Designing a minibinder against a bacterial HTH asnC-type domain

This site on a bacterial HTH asnC-type domain-containing protein poses a problem of mixed chemistry. Its helices expose leucines and other oily side chains, interspersed with serines, amides, acids and backbone groups that need polar partners when buried. An 88-residue minibinder has to accommodate both kinds of surface. All structures here are computed, and every verdict on binding comes from a predicted assessment of the interface, not a measurement.

Target sequence: MKMDAIDLKILAELQNDGKLSNVELADRVGLSPSPCLTRVRSLEDTGCPSSKILEQLSALSNGESGSSLV

Starting binder sequence: SLKAVLMLLEKMLKSGKPITERAFGVLLMLMLMGLKEVRGPDPEIAKIAKRNRSMARRRARKASGAQKEYLRDIIEANSIIIKKMENQ

Here is the predicted structure of the unmutated complex.
Amino acid sequence: MKMDAIDLKILAELQNDGKLSNVELADRVGLSPSPCLTRVRSLEDTGCPSSKILEQLSALSNGESGSSLV
Amino acid sequence: SLKAVLMLLEKMLKSGKPITERAFGVLLMLMLMGLKEVRGPDPEIAKIAKRNRSMARRRARKASGAQKEYLRDIIEANSIIIKKMENQ
């Protein structure tokens, strides 16, 4: 749940080569394959379309402004 | 941190390399996670997000297919982040 430096490495490696297997990705980011697979699954939140993520971003933006204007 | 995610996005956009499907999915999730961690406005984050939005808009005009859709969603995500980071 909490963002980690390893997550940024995962993003960078997937951008560098979007066809990396989970084993290859784990090697690149310095994790063993099992923890890497678990982390990647959490990040991809498989089956979650971009529109759903954008909705959650929008909800956070509105609710996290800190005060009601009304 | 959300700032680090946006800086990496900036690097990705500057590279000119097409955004991979897997990187796109992870990117949006990291933006969401980063926004959940931030409680208050941060004008530096807003500034980075504005640069990303500008670059993404320029590339989206030339893109087609999946790349155009990724870039369009990136534009929207950065617009949302800008609003929150400037909104006090």
């Amino acid at each position: 749940m909490k963002m980690d430096a390893i997550d940024l490495k995962i993003l960078a490696e997937l951008q560098n080569d979007g066809k990396l297997s989970n084993v290859e990705l784990a090697d690149r980011v310095g994790l063993s394959p099992s923890p890497c697979l678990t982390r990647v699954r959490s990040l991809e939140d498989t089956g979650c379309p971009s529109s759903k993520i954008l909705e959650q971003l929008s909800a956070l933006s509105n609710g996290e402004s800190g005060s009601s204007l009304v | 941190s959300l700032k680090a995610v946006l800086m990496l996005l900036e690097k990705m956009l500057k590279s000119g390399k097409p955004i991979t499907e897997r990187a796109f999915g992870v990117l949006l999730m990291l933006m969401l996670m980063g926004l959940k961690e931030v409680r208050g406005p941060d004008p530096e984050i807003a500034k980075i997000a504005k640069r990303n939005r500008s670059m993404a808009r320029r590339r989206a005009r030339k893109a087609s297919g999946a790349q155009k859709e990724y870039l369009r969603d990136i534009i929207e995500a950065n617009s949302i982040i800008i609003k929150k980071m400037e909104n006090q």

The binder's helix 2 runs across the site. Helix 1 and the following loop meet the target's N-terminal region, while helix 4 lies along target Ser50 to Ser61. Mutations always refer to the binder. Each design is made from, and compared with, the best so far, called the incumbent, which at first is the starting binder.

1. What does M7R+L8E+Y70R do? Prediction: the combination is neutral, and the incumbent stays. Binder positions 7 and 70 make no lasting contact with the target before or after. In helix 1, Leu8 rests against target Leu8, Leu11 and Ala12, whereas glutamate reaches only Leu11. The lost hydrophobic contacts appear dispensable in this combination.

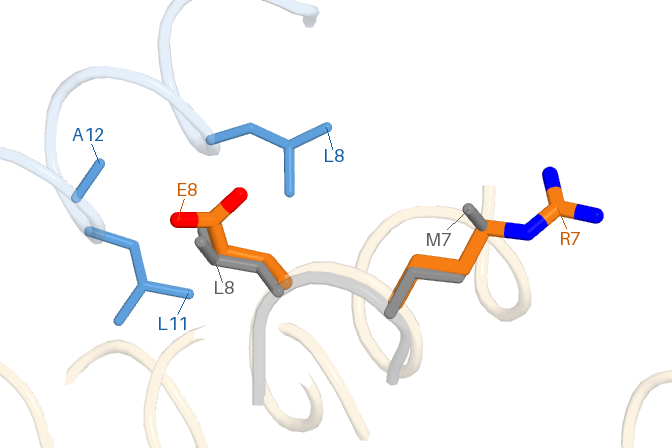
L8E and M7R are shown with target Leu8, Leu11 and Ala12, with old side chains in gray, new ones in orange and target residues in blue. The close-ups each come from a single predicted structure, whose polar contacts are dashed; the text counts only contacts that most of the models share.

2. How does M31L, in helix 2, fare? Prediction: it makes no appreciable difference and is not kept. Methionine and leucine both only graze target Leu57, so exchanging one oily side chain for another probably leaves the interface much as it is.

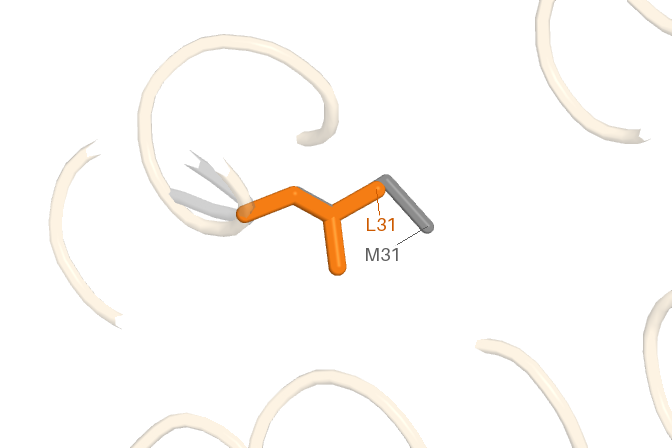
M31L is shown in close-up, with no target residue near enough to be drawn.

3. What follows from G25P+K36R+K84A? Prediction: the set is beneficial and becomes the incumbent. In helix 2, Gly25 hardly reaches target Leu43, while proline lies against target Glu44. Arg36 retains lysine's contact with target Leu60 and adds a hydrogen bond to target Gln56, as its longer, donor-rich side chain allows. In helix 4, Ala84 still meets target Ser61, and elsewhere binder Leu30 gains target Leu8. The added contacts may explain the gain, but no single mutation can be credited.

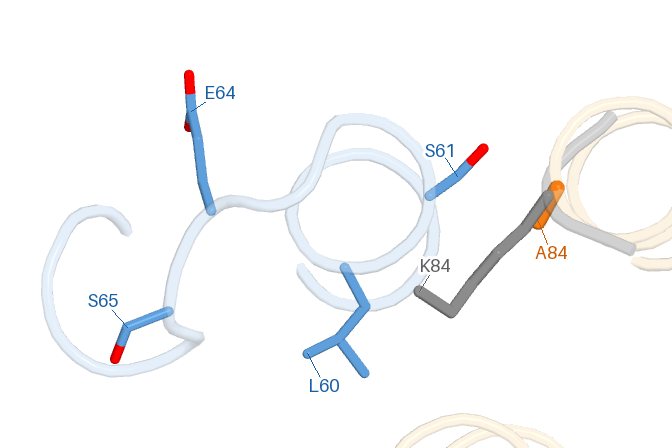
K84A is shown with target Leu60, Ser61, Glu64 and Ser65.

4. How does L30Y+D73E compare? Prediction: it is deleterious and is discarded. In helix 2, Leu30 sits against target Asp7, Leu8 and Leu11. Tyrosine gives up Leu8, reaches target Met3 and Cys36, and hydrogen-bonds to the backbone of Asp7. In helix 4, Glu73 keeps aspartate's hydrogen bond to target Ser50 and contact with Leu54. Despite some gains elsewhere, binder Val5, Leu8 and Lys17 all lose contacts. The ring may displace helix 1 and its loop, although its effect is not isolated.

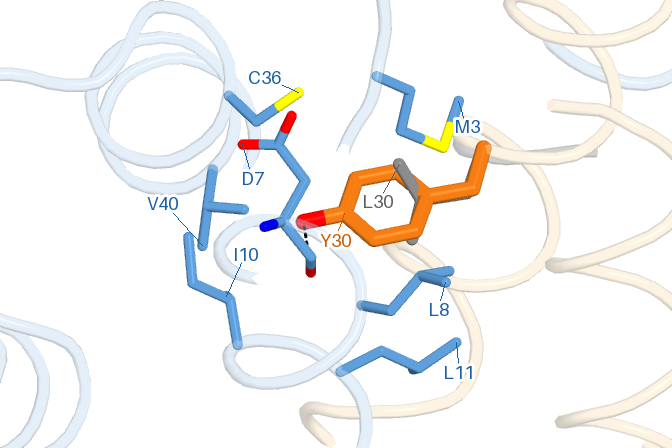
L30Y is shown among target residues including Met3, Asp7, Leu8, Leu11 and Cys36.

5. What is the effect of M12T+P18A? Prediction: the pair is neutral, leaving the incumbent in place. In helix 1, the shorter Thr12 keeps methionine's contact with target Gln15 but loses Leu11. Loop position 18 hydrogen-bonds to target Gln15 through its backbone, which alanine can supply as well as proline. Binder Ala4 also replaces Leu30 as a partner of target Leu8.

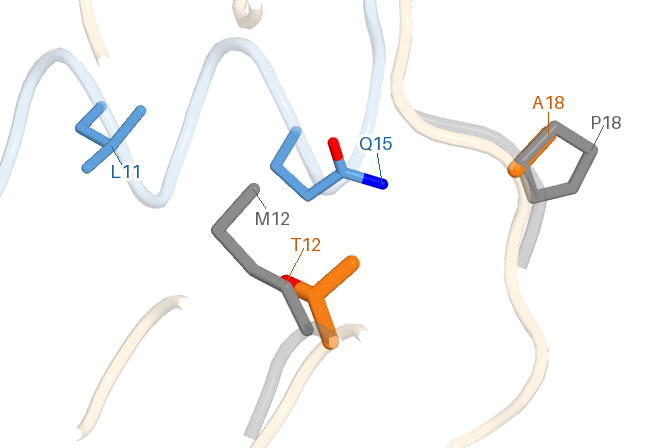
M12T and P18A are shown with target Leu11 and Gln15.

6. What happens with R22H+A23L+L28M, all in helix 2? Prediction: the set is strongly deleterious and is dropped. The binder can no longer be placed reliably, so only the old contacts are informative. Arg22 lies against target Leu14, hydrogen-bonds to target Asn22 and the backbone of Leu20, and forms a salt bridge with target Glu44. Binder Ala23 fits against target Leu14 and Gln15, and Leu28 against target Ser50 and Ile53. Histidine lacks arginine's reach and dependable charge, and leucine may crowd the alanine site, but the causes cannot be separated.

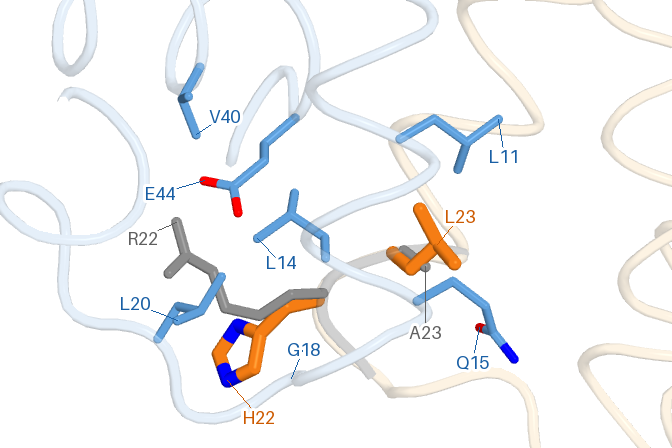
R22H and A23L, laid onto the earlier design's pose, are shown with target residues including Leu14, Gln15, Leu20 and Glu44.

7. Where does S1G+K83V lead? Prediction: it is beneficial, giving a new incumbent. Before and after, the binder's first residue only brushes target Met3, and position 83 in helix 4 only brushes target Ser61. Binder Leu30 gains target Met3, while Ile80 loses its backbone hydrogen bond to Ser61. These small shifts do not clearly explain the improvement.

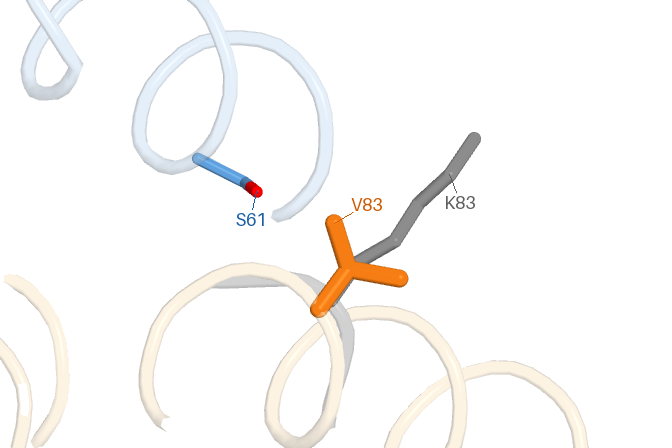
K83V is shown with target Ser61.

8. What comes of T20I+L32E? Prediction: the pair is deleterious and is not carried forward. In the loop, Thr20 hydrogen-bonds to the backbone of target Leu14 and touches Gly18. Isoleucine, lacking a hydroxyl, loses both but keeps the interactions with target Gln15. In helix 2, Leu32 covers target Ile53, Gln56 and Leu57, while glutamate trades Ile53 for Leu60. Binder Arg36 also loses its bond to Gln56. Removing a hydrogen bond and placing a charge among leucines are both plausible costs.

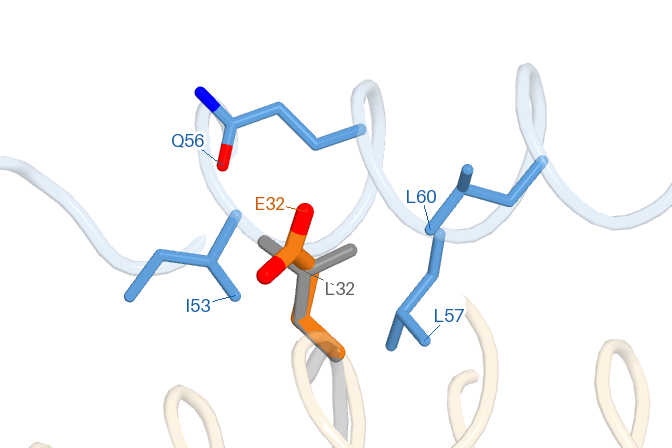
L32E is shown with target Ile53, Gln56, Leu57 and Leu60.

9. What does M12Q+L32F+L35Y bring? Prediction: the effect is deleterious, and the incumbent holds. Gln12 keeps target Gln15 but loses Leu11, a loss tolerated in design 5. Phe32 leaves target Ile53 and Leu57, touching Gln56 and Leu60. Further along helix 2, Tyr35 retains leucine's contacts with target Leu57 and Leu60 and adds Ser61. Binder Leu8, Lys17 and Met29 lose contacts too, suggesting that the rings disturb the overall fit.

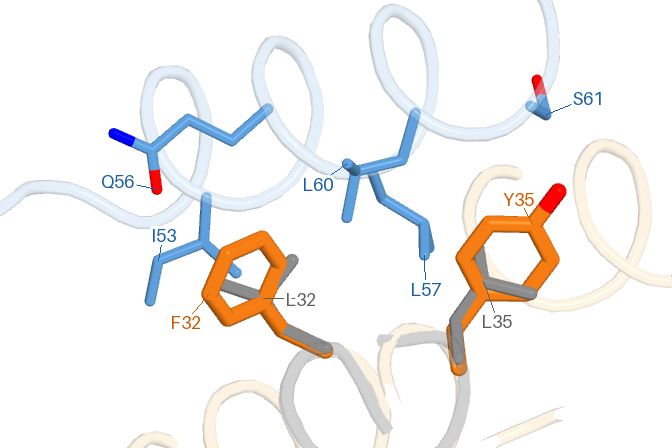
L32F and L35Y are shown with target Ile53, Gln56, Leu57, Leu60 and Ser61.

10. How does V5W, in helix 1, perform? Prediction: it is deleterious and is set aside. Valine nestles against target Met3 and Leu8, whereas tryptophan leaves Met3 and spreads over Asp4, Asp7 and Leu8. Binder Leu30 loses target Met3 and Leu8, and Met33 loses Met3. Binder Gly1 gains a backbone hydrogen bond to target Asp4, but Glu37 comes close to that same acid, inviting repulsion. The large ring seems to disrupt a compact hydrophobic cluster.

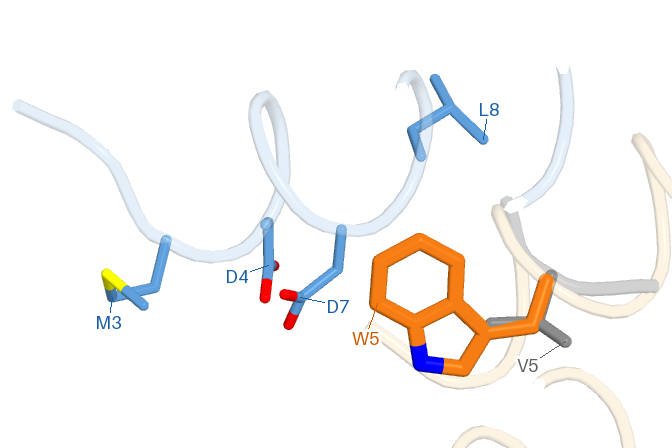
V5W is shown with target Met3, Asp4, Asp7 and Leu8.

11. What results from A4D+A77L? Prediction: a deleterious change, so the incumbent remains. In helix 1, Asp4 presses on target Leu8, which alanine only skims. In helix 4, Leu77 likewise makes fuller contact with target Leu54 and Leu57. However, helix 2 loses contacts with target Ser50, Leu43 and Gln56. The added bulk may prop that helix away, and an acid beside a leucine may also be costly.

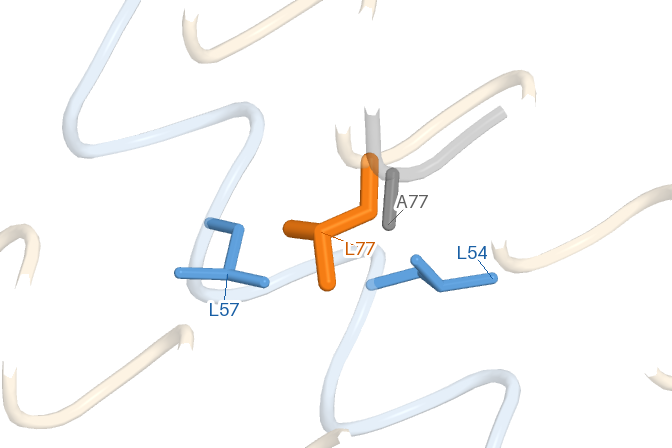
A77L is shown with target Leu54 and Leu57.

12. How does P18I+R22Y+E76D turn out? Prediction: it is severely deleterious and is abandoned. No trustworthy binding arrangement emerges. In the incumbent, Pro18 makes a backbone hydrogen bond to target Gln15, Glu76 in helix 4 touches target Leu54, and Arg22 links target Leu14, Leu20 and Glu44. Tyrosine cannot form the salt bridge. This design and design 6 both replace Arg22, making its loss the leading suspect, though neither tests it alone.

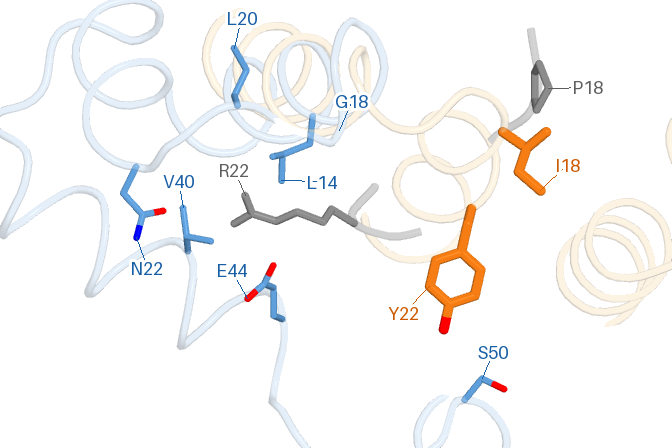
R22Y and P18I, laid onto the earlier design's pose, are shown with target residues including Leu14, Leu20, Asn22 and Glu44.

13. What does M33Y do in helix 2? Prediction: the mutation is deleterious and is not retained. Methionine touches target Met1, Lys2, Met3 and Leu43. Tyrosine keeps only Met1 and Leu43, and a new contact between binder Met29 and target Ile53 apparently does not compensate. A flexible chain probably follows the target's N-terminus better than a rigid ring.

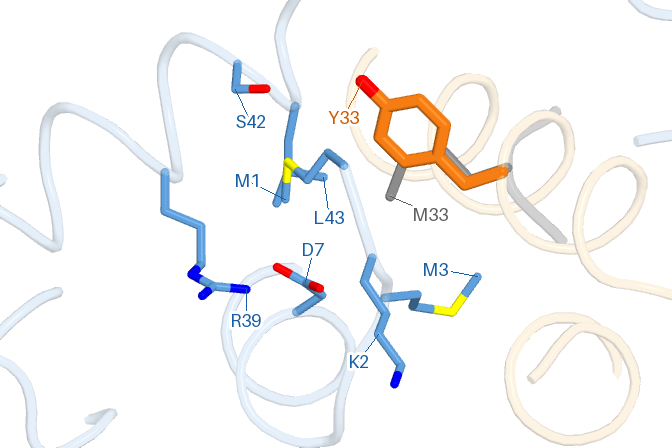
M33Y is shown with target residues including Met1, Lys2, Met3 and Leu43.

14. What about L8Q+A84S? Prediction: it is neutral, and the incumbent is unchanged. Like glutamate in design 1, Gln8 keeps target Leu11 but loses Leu8 and Ala12. Ser84 touches target Ser61 as alanine does. Binder Pro25 regains target Glu44, and Ile80 its backbone bond to Ser61. Both mutated positions appear to tolerate polar residues.

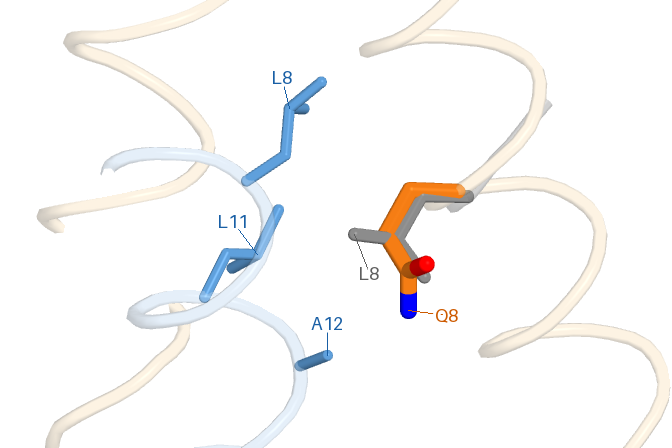
L8Q is shown with target Leu8, Leu11 and Ala12.

15. How does A77Y fare? Prediction: it is deleterious and goes no further. Tyrosine engages target Ile53, Leu54 and Leu57, far beyond alanine's reach. Meanwhile binder Phe24 loses target Ser50, Leu28 loses Ile53, and Met33 loses Leu43. The Phe24 and Met33 losses repeat those of design 11, supporting the inference that bulk at position 77 interferes with the seating of helix 2.

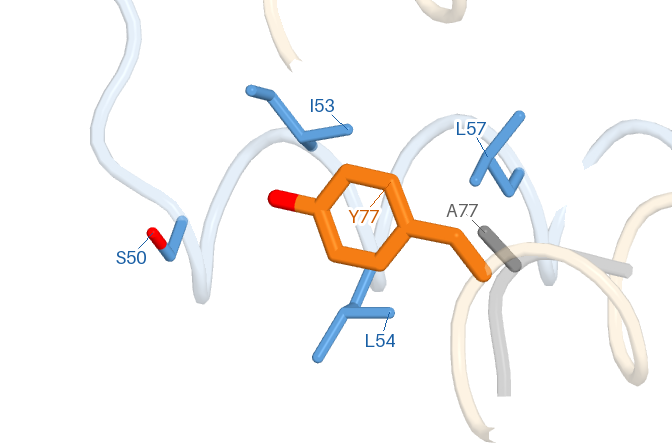
A77Y is shown with target Ser50, Ile53, Leu54 and Leu57.

16. What is the outcome of V5I? Prediction: deleterious, so valine stays. Isoleucine preserves the contacts with target Met3 and Leu8, but binder Leu30 loses both, as it does with tryptophan. Even one extra carbon may be too much for this cluster.

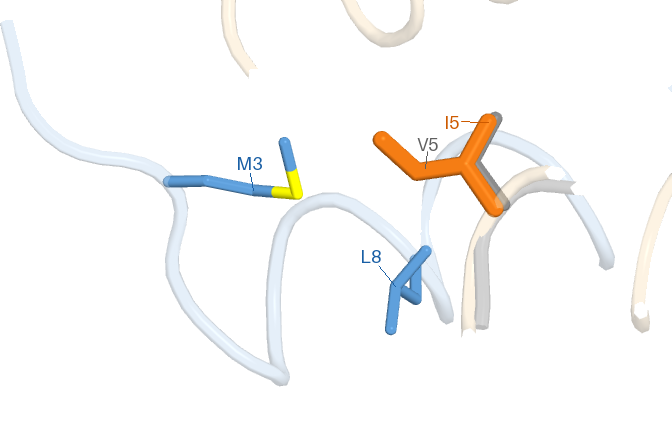
V5I is shown with target Met3 and Leu8.

17. What does M29K, in helix 2, change? Prediction: it is beneficial, and this design takes over as incumbent. Methionine rests on target Leu43 and Asp45. Lysine keeps the Leu43 contact, as its hydrocarbon stem permits, and forms a salt bridge with Asp45. Binder Val26 gains target Glu44, while Leu28 loses target Ile53 and Arg36 its bond to Gln56. The new charge pair is the likely source of the net gain.

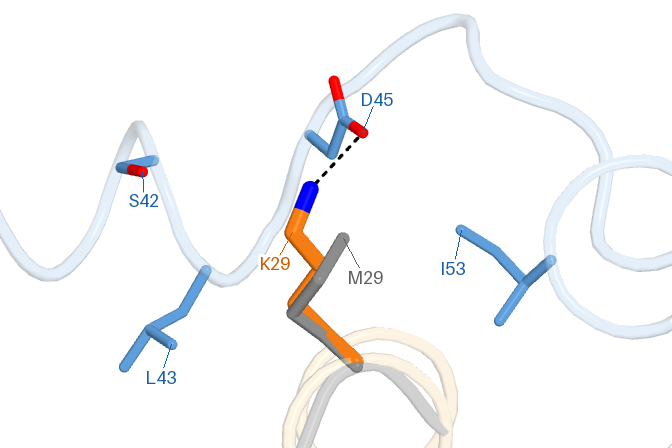
M29K is shown with target Ser42, Leu43, Asp45 and Ile53.

18. How does L9Q, in helix 1, compare? Prediction: the effect is neutral, and it is not adopted. Neither side chain has a persistent target partner, which probably explains the indifference. Binder Leu30 loses target Met3 without evident cost, so that contact alone is not decisive.

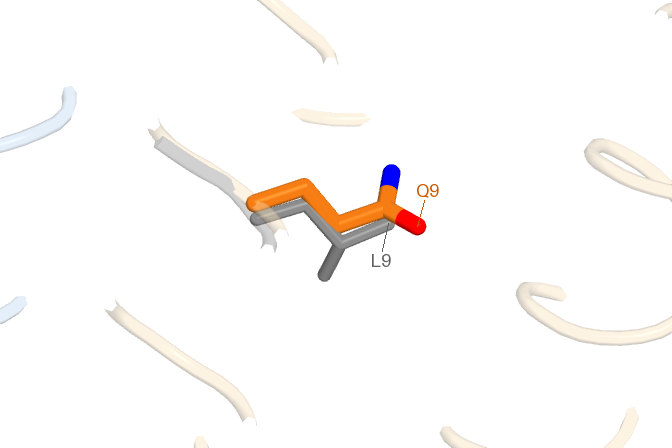
L9Q is shown in close-up, with no target residue close enough to appear.

19. What follows from L32F+R36E+V83A? Prediction: the set is deleterious, and the incumbent stands. Phe32 keeps target Gln56 and Leu57 but exchanges Ile53 for Leu60. Glu36 still touches target Leu60, with its charge reversed, and Ala83 loses valine's faint contact with target Ser61. Binder Leu28 regains Ile53. Every replacement of Leu32 loses its Ile53 contact and belongs to a poorer design, though always alongside other mutations.

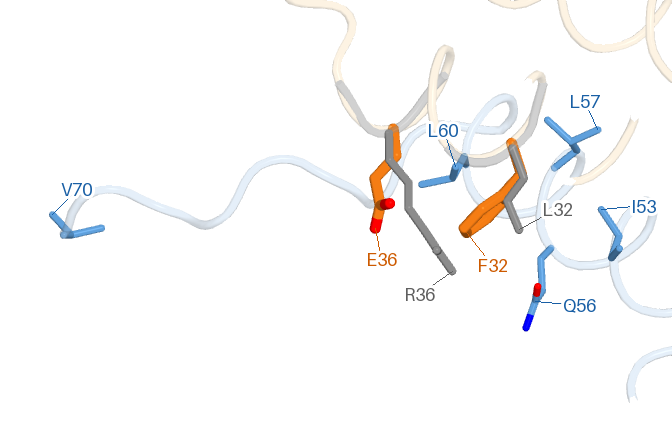
L32F and R36E are shown with target Ile53, Gln56, Leu57, Leu60 and Val70.

The best overall is design 17, which carries S1G+G25P+M29K+K36R+K83V+K84A. It is predicted to be far better than the start, with a confidently modelled interface.

Final binder sequence: GLKAVLMLLEKMLKSGKPITERAFPVLLKLMLMGLREVRGPDPEIAKIAKRNRSMARRRARKASGAQKEYLRDIIEANSIIIVAMENQ

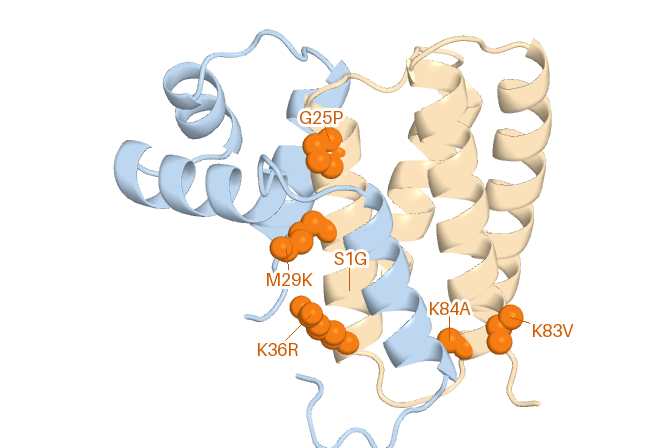
The final complex is shown with the target in pale blue, the binder in pale orange and the side chains that differ from the start as orange spheres.

The predictions favor a closely fitted hydrophobic surface supported by well-placed polar groups. Binder Val5, Leu30 and the flexible Met33 gather around target Met3. Val26 and Leu27 cover target Leu11, while Leu32, Leu35 and Ile80 meet the stretch from target Ile53 to Ser61. Long, positive side chains suit the target's acids: Lys29 pairs with Asp45, and Arg22 with Glu44. The case for Lys29 rests on a single mutation, and that for Arg22 on combined ones. Binder Thr20, Glu37 and Asp73 supply hydrogen bonds to the target's Leu14 backbone, Met3 backbone and Ser50, respectively.

Binder positions 8, 9, 31 and 84 appear more permissive. The predictions disfavor enlarging Val5 or Ala77 and putting tyrosine at position 33. Less certainly, they also disfavor replacing Thr20, Arg22, Leu30 or Leu32. A larger side chain often adds contacts of its own while its neighbors lose theirs, so the fit has to be judged across the whole interface.